Biochemist: The target is human calcium-regulated heat-stable protein 1, CSD domain: VYKGVCKCFCRSKGHGFITPADGGPDIFLHISDVEGEYVPVEGDEVTYKMCSIPPKNEKLQAVEVVIT

The starting antibody Fv, numbered sequentially along each chain, is: VH: QVELVQSGAEVKKPGESLKISCKGSGYISPSLSTGWVRQAPGKGLEWMGEILPYDDIIEYSPSFQGQVTISADKSISTAYLQWSSLKASDTAMYYCARLDYAASAIDYWGQGTLVTVSS VL: DIALTQPASVSGSPGQSITISCTGTSSDPRREFGFSWYQQHPGKAPKLMIYEDSYRASGVSNRFSGSKSGNTASLTISGLQAEDEADYYCSSLDFSEDALVFGGGTKLTVL

Predicted complex (target, then binder):
Amino acid sequence: VYKGVCKCFCRSKGHGFITPADGGPDIFLHISDVEGEYVPVEGDEVTYKMCSIPPKNEKLQAVEVVIT
Amino acid sequence: QVELVQSGAEVKKPGESLKISCKGSGYISPSLSTGWVRQAPGKGLEWMGEILPYDDIIEYSPSFQGQVTISADKSISTAYLQWSSLKASDTAMYYCARLDYAASAIDYWGQGTLVTVSS
Amino acid sequence: DIALTQPASVSGSPGQSITISCTGTSSDPRREFGFSWYQQHPGKAPKLMIYEDSYRASGVSNRFSGSKSGNTASLTISGLQAEDEADYYCSSLDFSEDALVFGGGTKLTVL
């Protein structure tokens, strides 16, 4: 489980990005991977797991995203 | 392997309609979009807008809202860019591009479709 | 509302290192930029070289490197070769509109 902060979330596109607490590149998140019914907003503290993006598995995205 | 294959060059007159195409791999992911980039002769690159096939969402850059129509047919893995009434100022090279939001970058480009609009 | 500014041209001799800059500006002075770089040879489609400031795209020579300081990205080409002569574009995702923005491009001439 990782920690980060929602950097931005575009409601019209249904996706956004997380700034990891431990540094490194921003992590993509899609609304379908956010637990519950809350829509992330900039500044929300989140926890998440990382998952490889099929089919190449070269990039990572956030899954099981929880707004704390 | 991912290739984006665009329809051939077009020579048109002002006022005519046009629809150009971009055939991709058919892979659909929440992080991938197919977008269109314009490059006028001797000029730079301009993002026109995109379609996100996972969500069935179409978004336009403000400068291009109302100027073109972006669409797709997922059954044949093809995106489209179309004009209802071409202007001479639409003369440009048009690239389709796969934007990978996981990298915040275009990882694949089509070969380009040259559109020439002149009387 | 972001804008990316590049020099119109740069030049270098074979074997030298050169740097192309790209400076982001925004109506929000606290905006942080993430940059990508594209190479375009005449008559050809652009090719991704660098993404997320400093990561090389697959198949790109390690002669190409990217860095960022503040809102300014730098693309450095070491061991300059004739085939590096091309136009180079920086780009950044405008997170407020989730739209891609390009710089004006820099023509690299190898003399």
């Amino acid at each position: 489980v990782y920690k980060g902060v929602c950097k931005c979330f575009c409601r019209s596109k249904g996706h956004g990005f997380i700034t990891p607490a431990d540094g490194g590149p921003d992590i993509f998140l899609h609304i379908s991977d956010v637990e519950g019914e809350y829509v992330p907003v900039e500044g929300d503290e989140v926890t998440y797991k990382m998952c490889s993006i099929p089919p190449k598995n070269e990039k990572l995205q956030a899954v099981e995203v929880v707004i704390t | 392997q991912v290739e984006l294959v665009q329809s051939g060059a077009e020579v048109k007159k002002p006022g005519e309609s046009l629809k150009i195409s971009c055939k991709g791999s058919g892979y659909i992911s929440p992080s991938l979009s197919t977008g269109w980039v314009r490059q006028a002769p001797g000029k730079g690159l301009e993002w026109m807008g995109e379609i996100l096939p996972y969500d069935d969402i179409i978004e336009y850059s403000p400068s291009f809202q109302g100027q073109v129509t972006i669409s797709a047919d997922k059954s044949i893995s093809t995106a489209y860019l179309q004009w209802s009434s071409l202007k001479a100022s639409d003369t440009a090279m048009y690239y389709c591009a796969r934007l990978d939001y996981a990298a915040s970058a275009i990882d694949y480009w089509g070969q380009g479709t040259l559109v020439t609009v002149s009387s | 509302d972001i804008a990316l500014t590049q020099p119109a041209s740069v030049s270098g001799s074979p074997g030298q290192s050169i740097t192309i800059s790209c400076t982001g500006t925004s109506s929000d002075p606290r905006r942080e930029f993430g940059f990508s770089w594209y190479q375009q040879h005449p008559g050809k489609a652009p090719k991704l070289m660098i993404y997320e400031d400093s990561y090389r795209a697959s198949g790109v020579s390690n002669r190409f490197s990217g860095s960022k300081s503040g809102n300014t990205a730098s693309l450095t080409i070491s061991g300059l070769q004739a085939e590096d002569e091309a136009d180079y574009y920086c780009s950044s995702l405008d997170f407020s509109e989730d739209a891609l923005v390009f710089g004006g491009g820099t023509k690299l001439t190898v003399l």

Structural biologist: All structures and binding changes here are computed predictions, not measurements.

Biochemist: Suppose the first round changes heavy-chain tyrosine 27 to threonine. What happens to binding?

Structural biologist: Predicted binding probably decreases, so the starting design remains our baseline. Tyr27, in CDR-H1, lies against target Pro54 and Pro55 and hydrogen-bonds to the Pro54 backbone. Threonine only grazes Pro55, apparently too short to do either job.

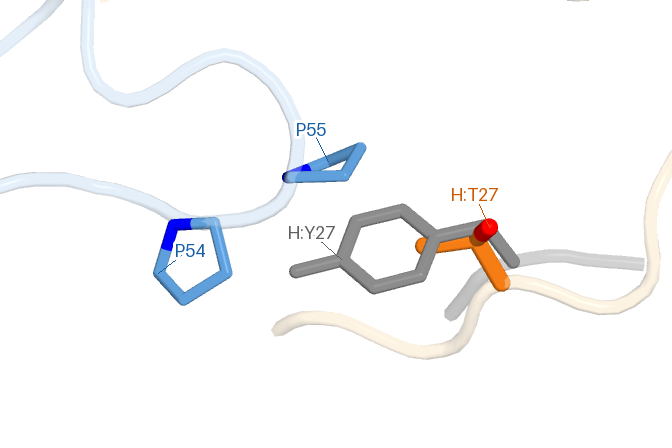
Heavy-chain tyrosine 27 to threonine near target Pro54 and Pro55, with the old side chain gray, the new orange and target residues blue. Here and below, any dashes link polar atoms that lie close in one sampled model; the text follows the consensus of the predictions, so the two can differ.

Biochemist: Are light-chain arginine 31 to tyrosine, phenylalanine 95 to glutamate and aspartate 98 to asparagine together expected to increase affinity?

Structural biologist: No, a decrease is expected. In CDR-L3, Glu95 keeps phenylalanine's contacts with target Cys8 and Phe17 and hydrogen-bonds to His15, but loses Lys7. Asn98 gives up hydrogen bonds to target Lys13 and His15 for one to Ser12. Position 31 makes no consistent contact either way, and no single mutation can be blamed.

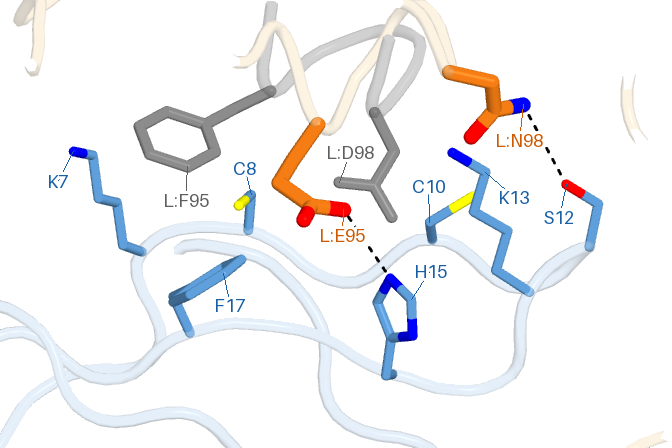
Light-chain phenylalanine 95 to glutamate and aspartate 98 to asparagine, near target Lys7, Lys13, His15 and Phe17.

Biochemist: Does heavy-chain tyrosine 101 to leucine, with light-chain phenylalanine 95 to valine and glutamate 97 to glutamine, give stronger predicted binding than the baseline?

Structural biologist: No, modelled binding weakens. Tyr101, in CDR-H3, hydrogen-bonds to target Lys13 and nestles among His15, Phe17 and Phe28; leucine reaches only Phe28. Light-chain Val95 merely brushes target Cys8, and Gln97 loses a faint contact with target Lys13. Removing two rings from this aromatic surface plausibly outweighs the contacts gained elsewhere.

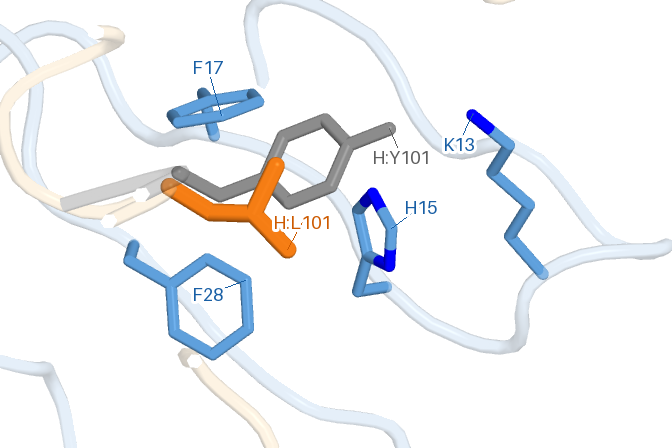
Heavy-chain tyrosine 101 to leucine, near target Lys13, His15, Phe17 and Phe28.

Biochemist: How do heavy-chain tyrosine 27 to isoleucine and aspartate 55 to histidine affect the bound state?

Structural biologist: It is predicted to be greatly destabilised. Isoleucine cannot supply tyrosine's hydrogen bond to target Pro54, and histidine may disrupt the one from Asp55, in CDR-H2, to target His30. That is inference, since this variant cannot be placed reliably on the target.

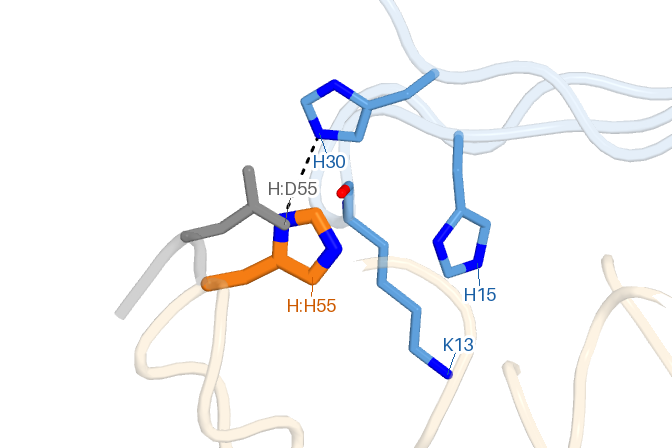
Heavy-chain aspartate 55 to histidine, near target Lys13, His15 and His30.

Biochemist: What happens with heavy-chain tyrosine 27 to tryptophan and proline 30 to serine, plus light-chain glutamate 32 to aspartate?

Structural biologist: Predicted binding stays about level, so the baseline stands. Trp27 preserves the contacts with both target prolines and the backbone hydrogen bond, suggesting that another large aromatic donor can serve. Heavy-chain Ser30 trades target Phe28 for a hydrogen bond to Gln61, while light-chain Asp32 gains a backbone hydrogen bond with target Lys7.

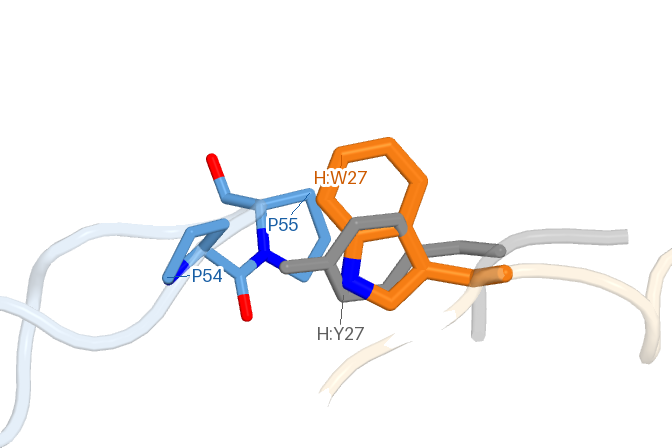
Heavy-chain tyrosine 27 to tryptophan, near target Pro54 and Pro55.

Biochemist: Is heavy-chain proline 30 to arginine expected to increase affinity?

Structural biologist: No, little change is expected. Arginine keeps proline's contact with target His30, leaves Phe28 and forms a salt bridge with Asp33. Hydrogen bonds to target Ser12 and Lys13 disappear elsewhere, perhaps cancelling the gain.

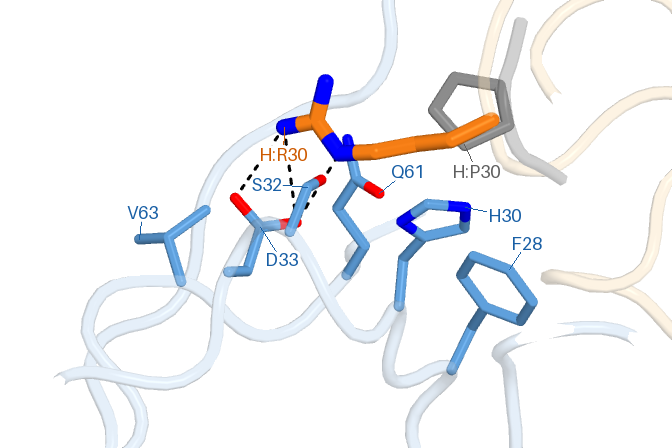
Heavy-chain proline 30 to arginine, near target Phe28, His30 and Asp33.

Biochemist: Does light-chain aspartate 98 to glycine strengthen predicted binding?

Structural biologist: No, it roughly matches the baseline, still the starting design. Side-chain contacts with target Cys10, Lys13 and His15 vanish, but the backbone hydrogen bond to Lys13 survives, and heavy-chain Ala102 gains one to target Lys59. The aspartate side chain seems dispensable here.

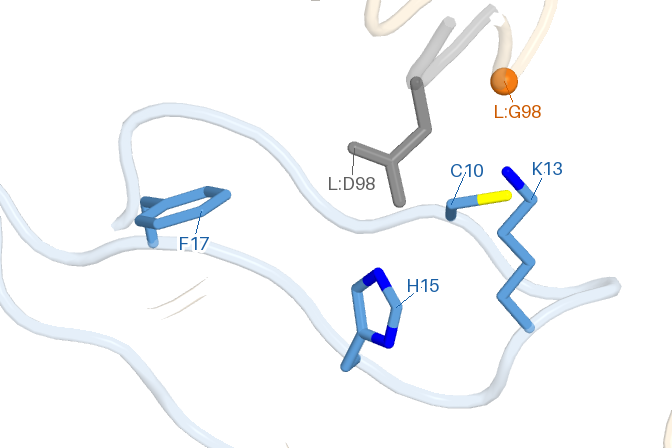
Light-chain aspartate 98 to glycine, near target Cys10, Lys13 and His15.

Biochemist: How would you characterise a round combining heavy-chain proline 53 to leucine and serine 104 to lysine with light-chain phenylalanine 95 to glutamate?

Structural biologist: The modelled bound state is stabilised, and all three enter the baseline. Where serine only skimmed target Phe17, Lys104 rests against it and forms a salt bridge with target Asp26. Glu95 exchanges aromatic packing for a salt bridge with target Lys7. Position 53 has no lasting contact before or after.

Each new charge also lies near a like charge on the target, so the two may work as a pair complementing Lys7 and Asp26. That could explain why Glu95 appeared in a losing combination without Lys104, though neither is isolated.

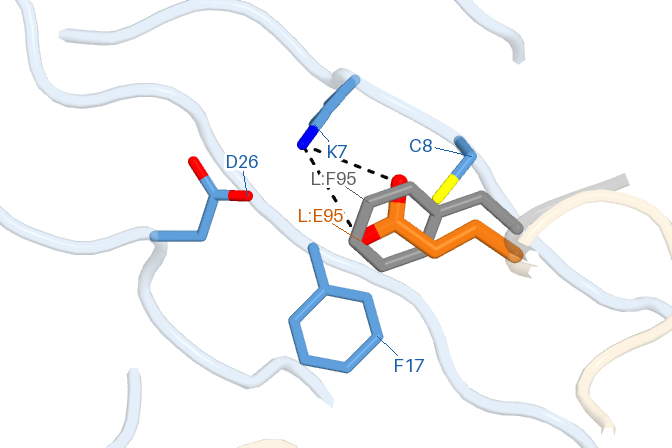
Light-chain phenylalanine 95 to glutamate, near target Lys7, Cys8, Phe17 and Asp26.

Biochemist: Suppose we change heavy-chain isoleucine 57 to glutamine. What happens?

Structural biologist: Predicted binding decreases. This CDR-H2 residue moves from target Lys13 to Ser12, and heavy-chain Asp55 loses its hold on target His30. Lysine has a long hydrocarbon stem, which isoleucine probably covers better than a polar amide does.

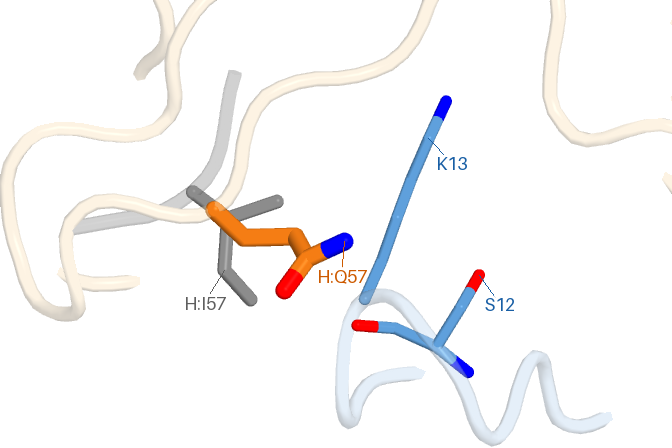
Heavy-chain isoleucine 57 to glutamine, near target Ser12 and Lys13.

Biochemist: Should we expect higher affinity from heavy-chain glutamate 50 to glutamine, alanine 103 to leucine and lysine 104 to phenylalanine?

Structural biologist: No, a large decrease is expected. Gln50 loses the salt bridge to target Lys13, and Phe104 loses the one to target Asp26, though it still touches Asp26 and Phe17. Leu103 makes fuller contact with target Lys59, but the antibody shifts and heavy-chain Tyr27 loses its hydrogen bond. Hydrophobic bulk seems a poor substitute for these charge pairs.

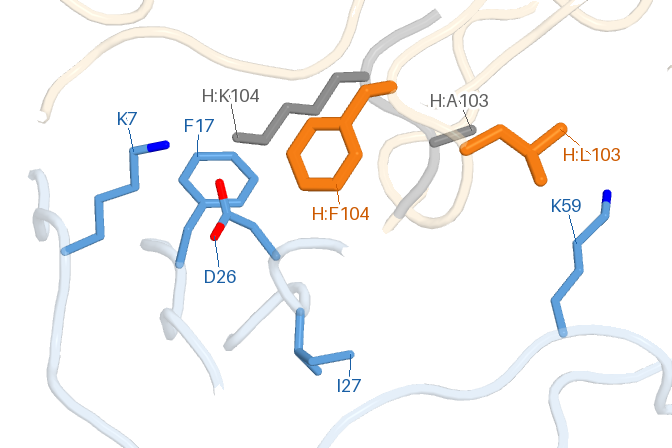
Heavy-chain lysine 104 to phenylalanine and alanine 103 to leucine, near target Phe17, Asp26 and Lys59.

Biochemist: Does heavy-chain alanine 103 to glutamate improve on the baseline?

Structural biologist: No, computed binding is about equal, so alanine stays. Glutamate turns a glancing contact with target Lys59 into a salt bridge. However, light-chain Tyr51 and Tyr55 part from target Lys59 and Pro25 respectively, so the bridge may simply replace other contacts.

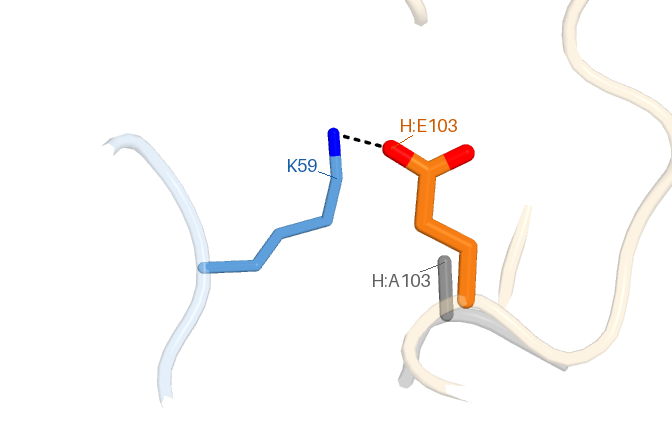
Heavy-chain alanine 103 to glutamate, near target Lys59.

Biochemist: What is the impact of heavy-chain aspartate 100 to glutamate on the bound state?

Structural biologist: It is predicted to be stabilised, and Glu100 joins the baseline. This CDR-H3 side chain keeps its charge and grows by one methylene, grazing target Ile53 instead of Lys59. Such marginal contacts do not explain the gain.

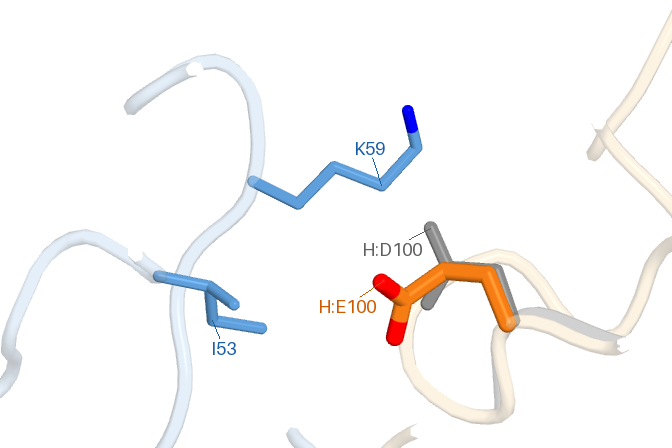
Heavy-chain aspartate 100 to glutamate, near target Ile53 and Lys59.

Biochemist: What happens if we introduce heavy-chain proline 30 to threonine and light-chain glycine 34 to threonine?

Structural biologist: Predicted binding increases, and both are carried forward. Heavy-chain Thr30 touches target His30 as proline did, while light-chain position 34, in CDR-L1, still has no settled contact. Elsewhere, heavy-chain Lys104 gains packing against target Asp26, and light-chain Glu52 against target Pro25. The effect may be indirect, through loop shape, and neither mutation can be credited alone.

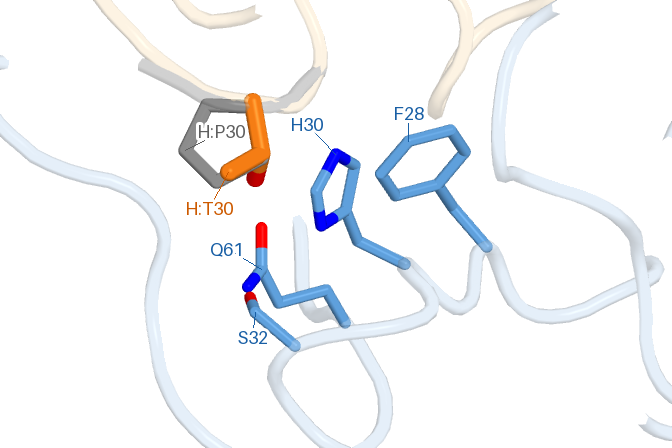
Heavy-chain proline 30 to threonine, near target Phe28, His30 and Gln61.

Biochemist: Is heavy-chain alanine 105 to glycine expected to raise affinity?

Structural biologist: No, a steep drop is expected. Ala105 has no persistent target contact, and the glycine variant yields no trustworthy bound arrangement, so contacts offer no explanation. Glycine may loosen CDR-H3, which presents Tyr101 and Lys104 to the target.

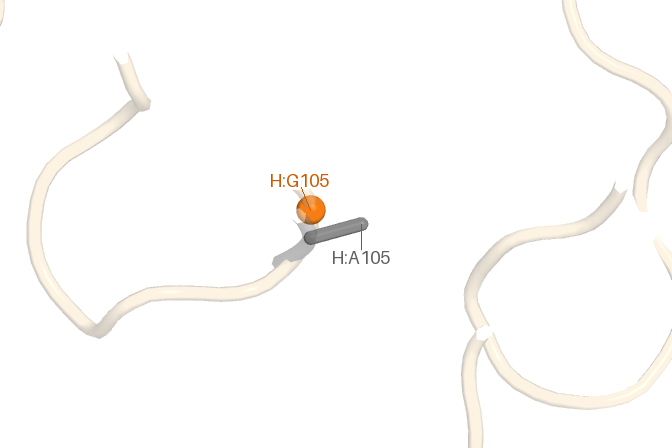
Heavy-chain alanine 105 to glycine, with no target residue close enough to show.

Biochemist: Does heavy-chain isoleucine 57 to asparagine bring stronger predicted binding?

Structural biologist: No, it weakens in the model. Asparagine hydrogen-bonds to the target's Ser12 backbone but abandons Lys13, and heavy-chain Tyr27 loses target Pro54 and Pro55. As with glutamine, an amide seems unable to replace nonpolar packing here.

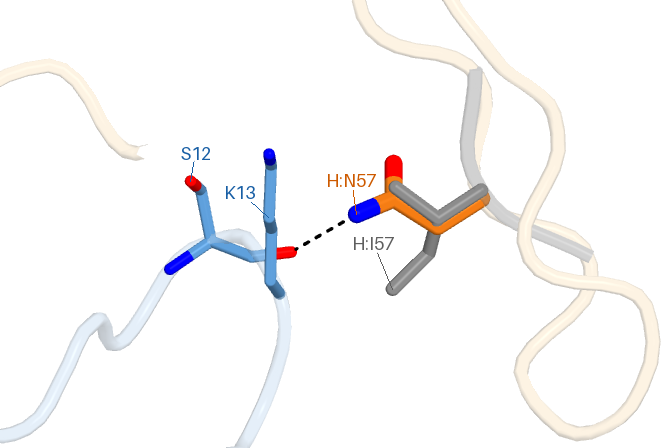
Heavy-chain isoleucine 57 to asparagine, near target Ser12 and Lys13.

Biochemist: Which design is best overall?

Structural biologist: The one carrying heavy-chain Thr30, Leu53, Glu100 and Lys104 with light-chain Thr34 and Glu95. It is predicted to bind far better than the start, with a confidently modelled interface: VH: QVELVQSGAEVKKPGESLKISCKGSGYISTSLSTGWVRQAPGKGLEWMGEILLYDDIIEYSPSFQGQVTISADKSISTAYLQWSSLKASDTAMYYCARLEYAAKAIDYWGQGTLVTVSS VL: DIALTQPASVSGSPGQSITISCTGTSSDPRREFTFSWYQQHPGKAPKLMIYEDSYRASGVSNRFSGSKSGNTASLTISGLQAEDEADYYCSSLDESEDALVFGGGTKLTVL

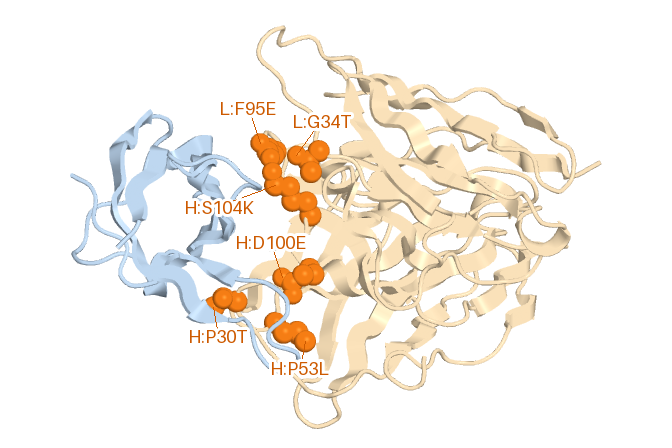
The whole final complex, with the target pale blue, the binder pale orange and side chains that differ from the start as orange spheres.

Biochemist: So what does this target want from a binder?

Structural biologist: The predictions favor aromatic hydrogen-bond donors at two heavy-chain positions: 27, against target Pro54 and Pro55, and 101, against target His15, Phe17 and Phe28. Target Lys13 suits both an acid at heavy-chain 50 and nonpolar cover from heavy-chain Ile57, while heavy-chain Asp55 holds target His30. Heavy-chain Lys104 and light-chain Glu95 together appear to complement target Asp26 and Lys7. Heavy-chain Glu100 and the two new threonines are favored for less clear reasons.

They argue against shrinking those aromatics, neutralising the charges at heavy-chain 50 and 104, and placing amides at heavy-chain 57 or glycine at heavy-chain 105, although some of that evidence comes from combined mutations. Extra salt bridges to target Asp33 or Lys59 bring no predicted gain when other contacts are lost in exchange.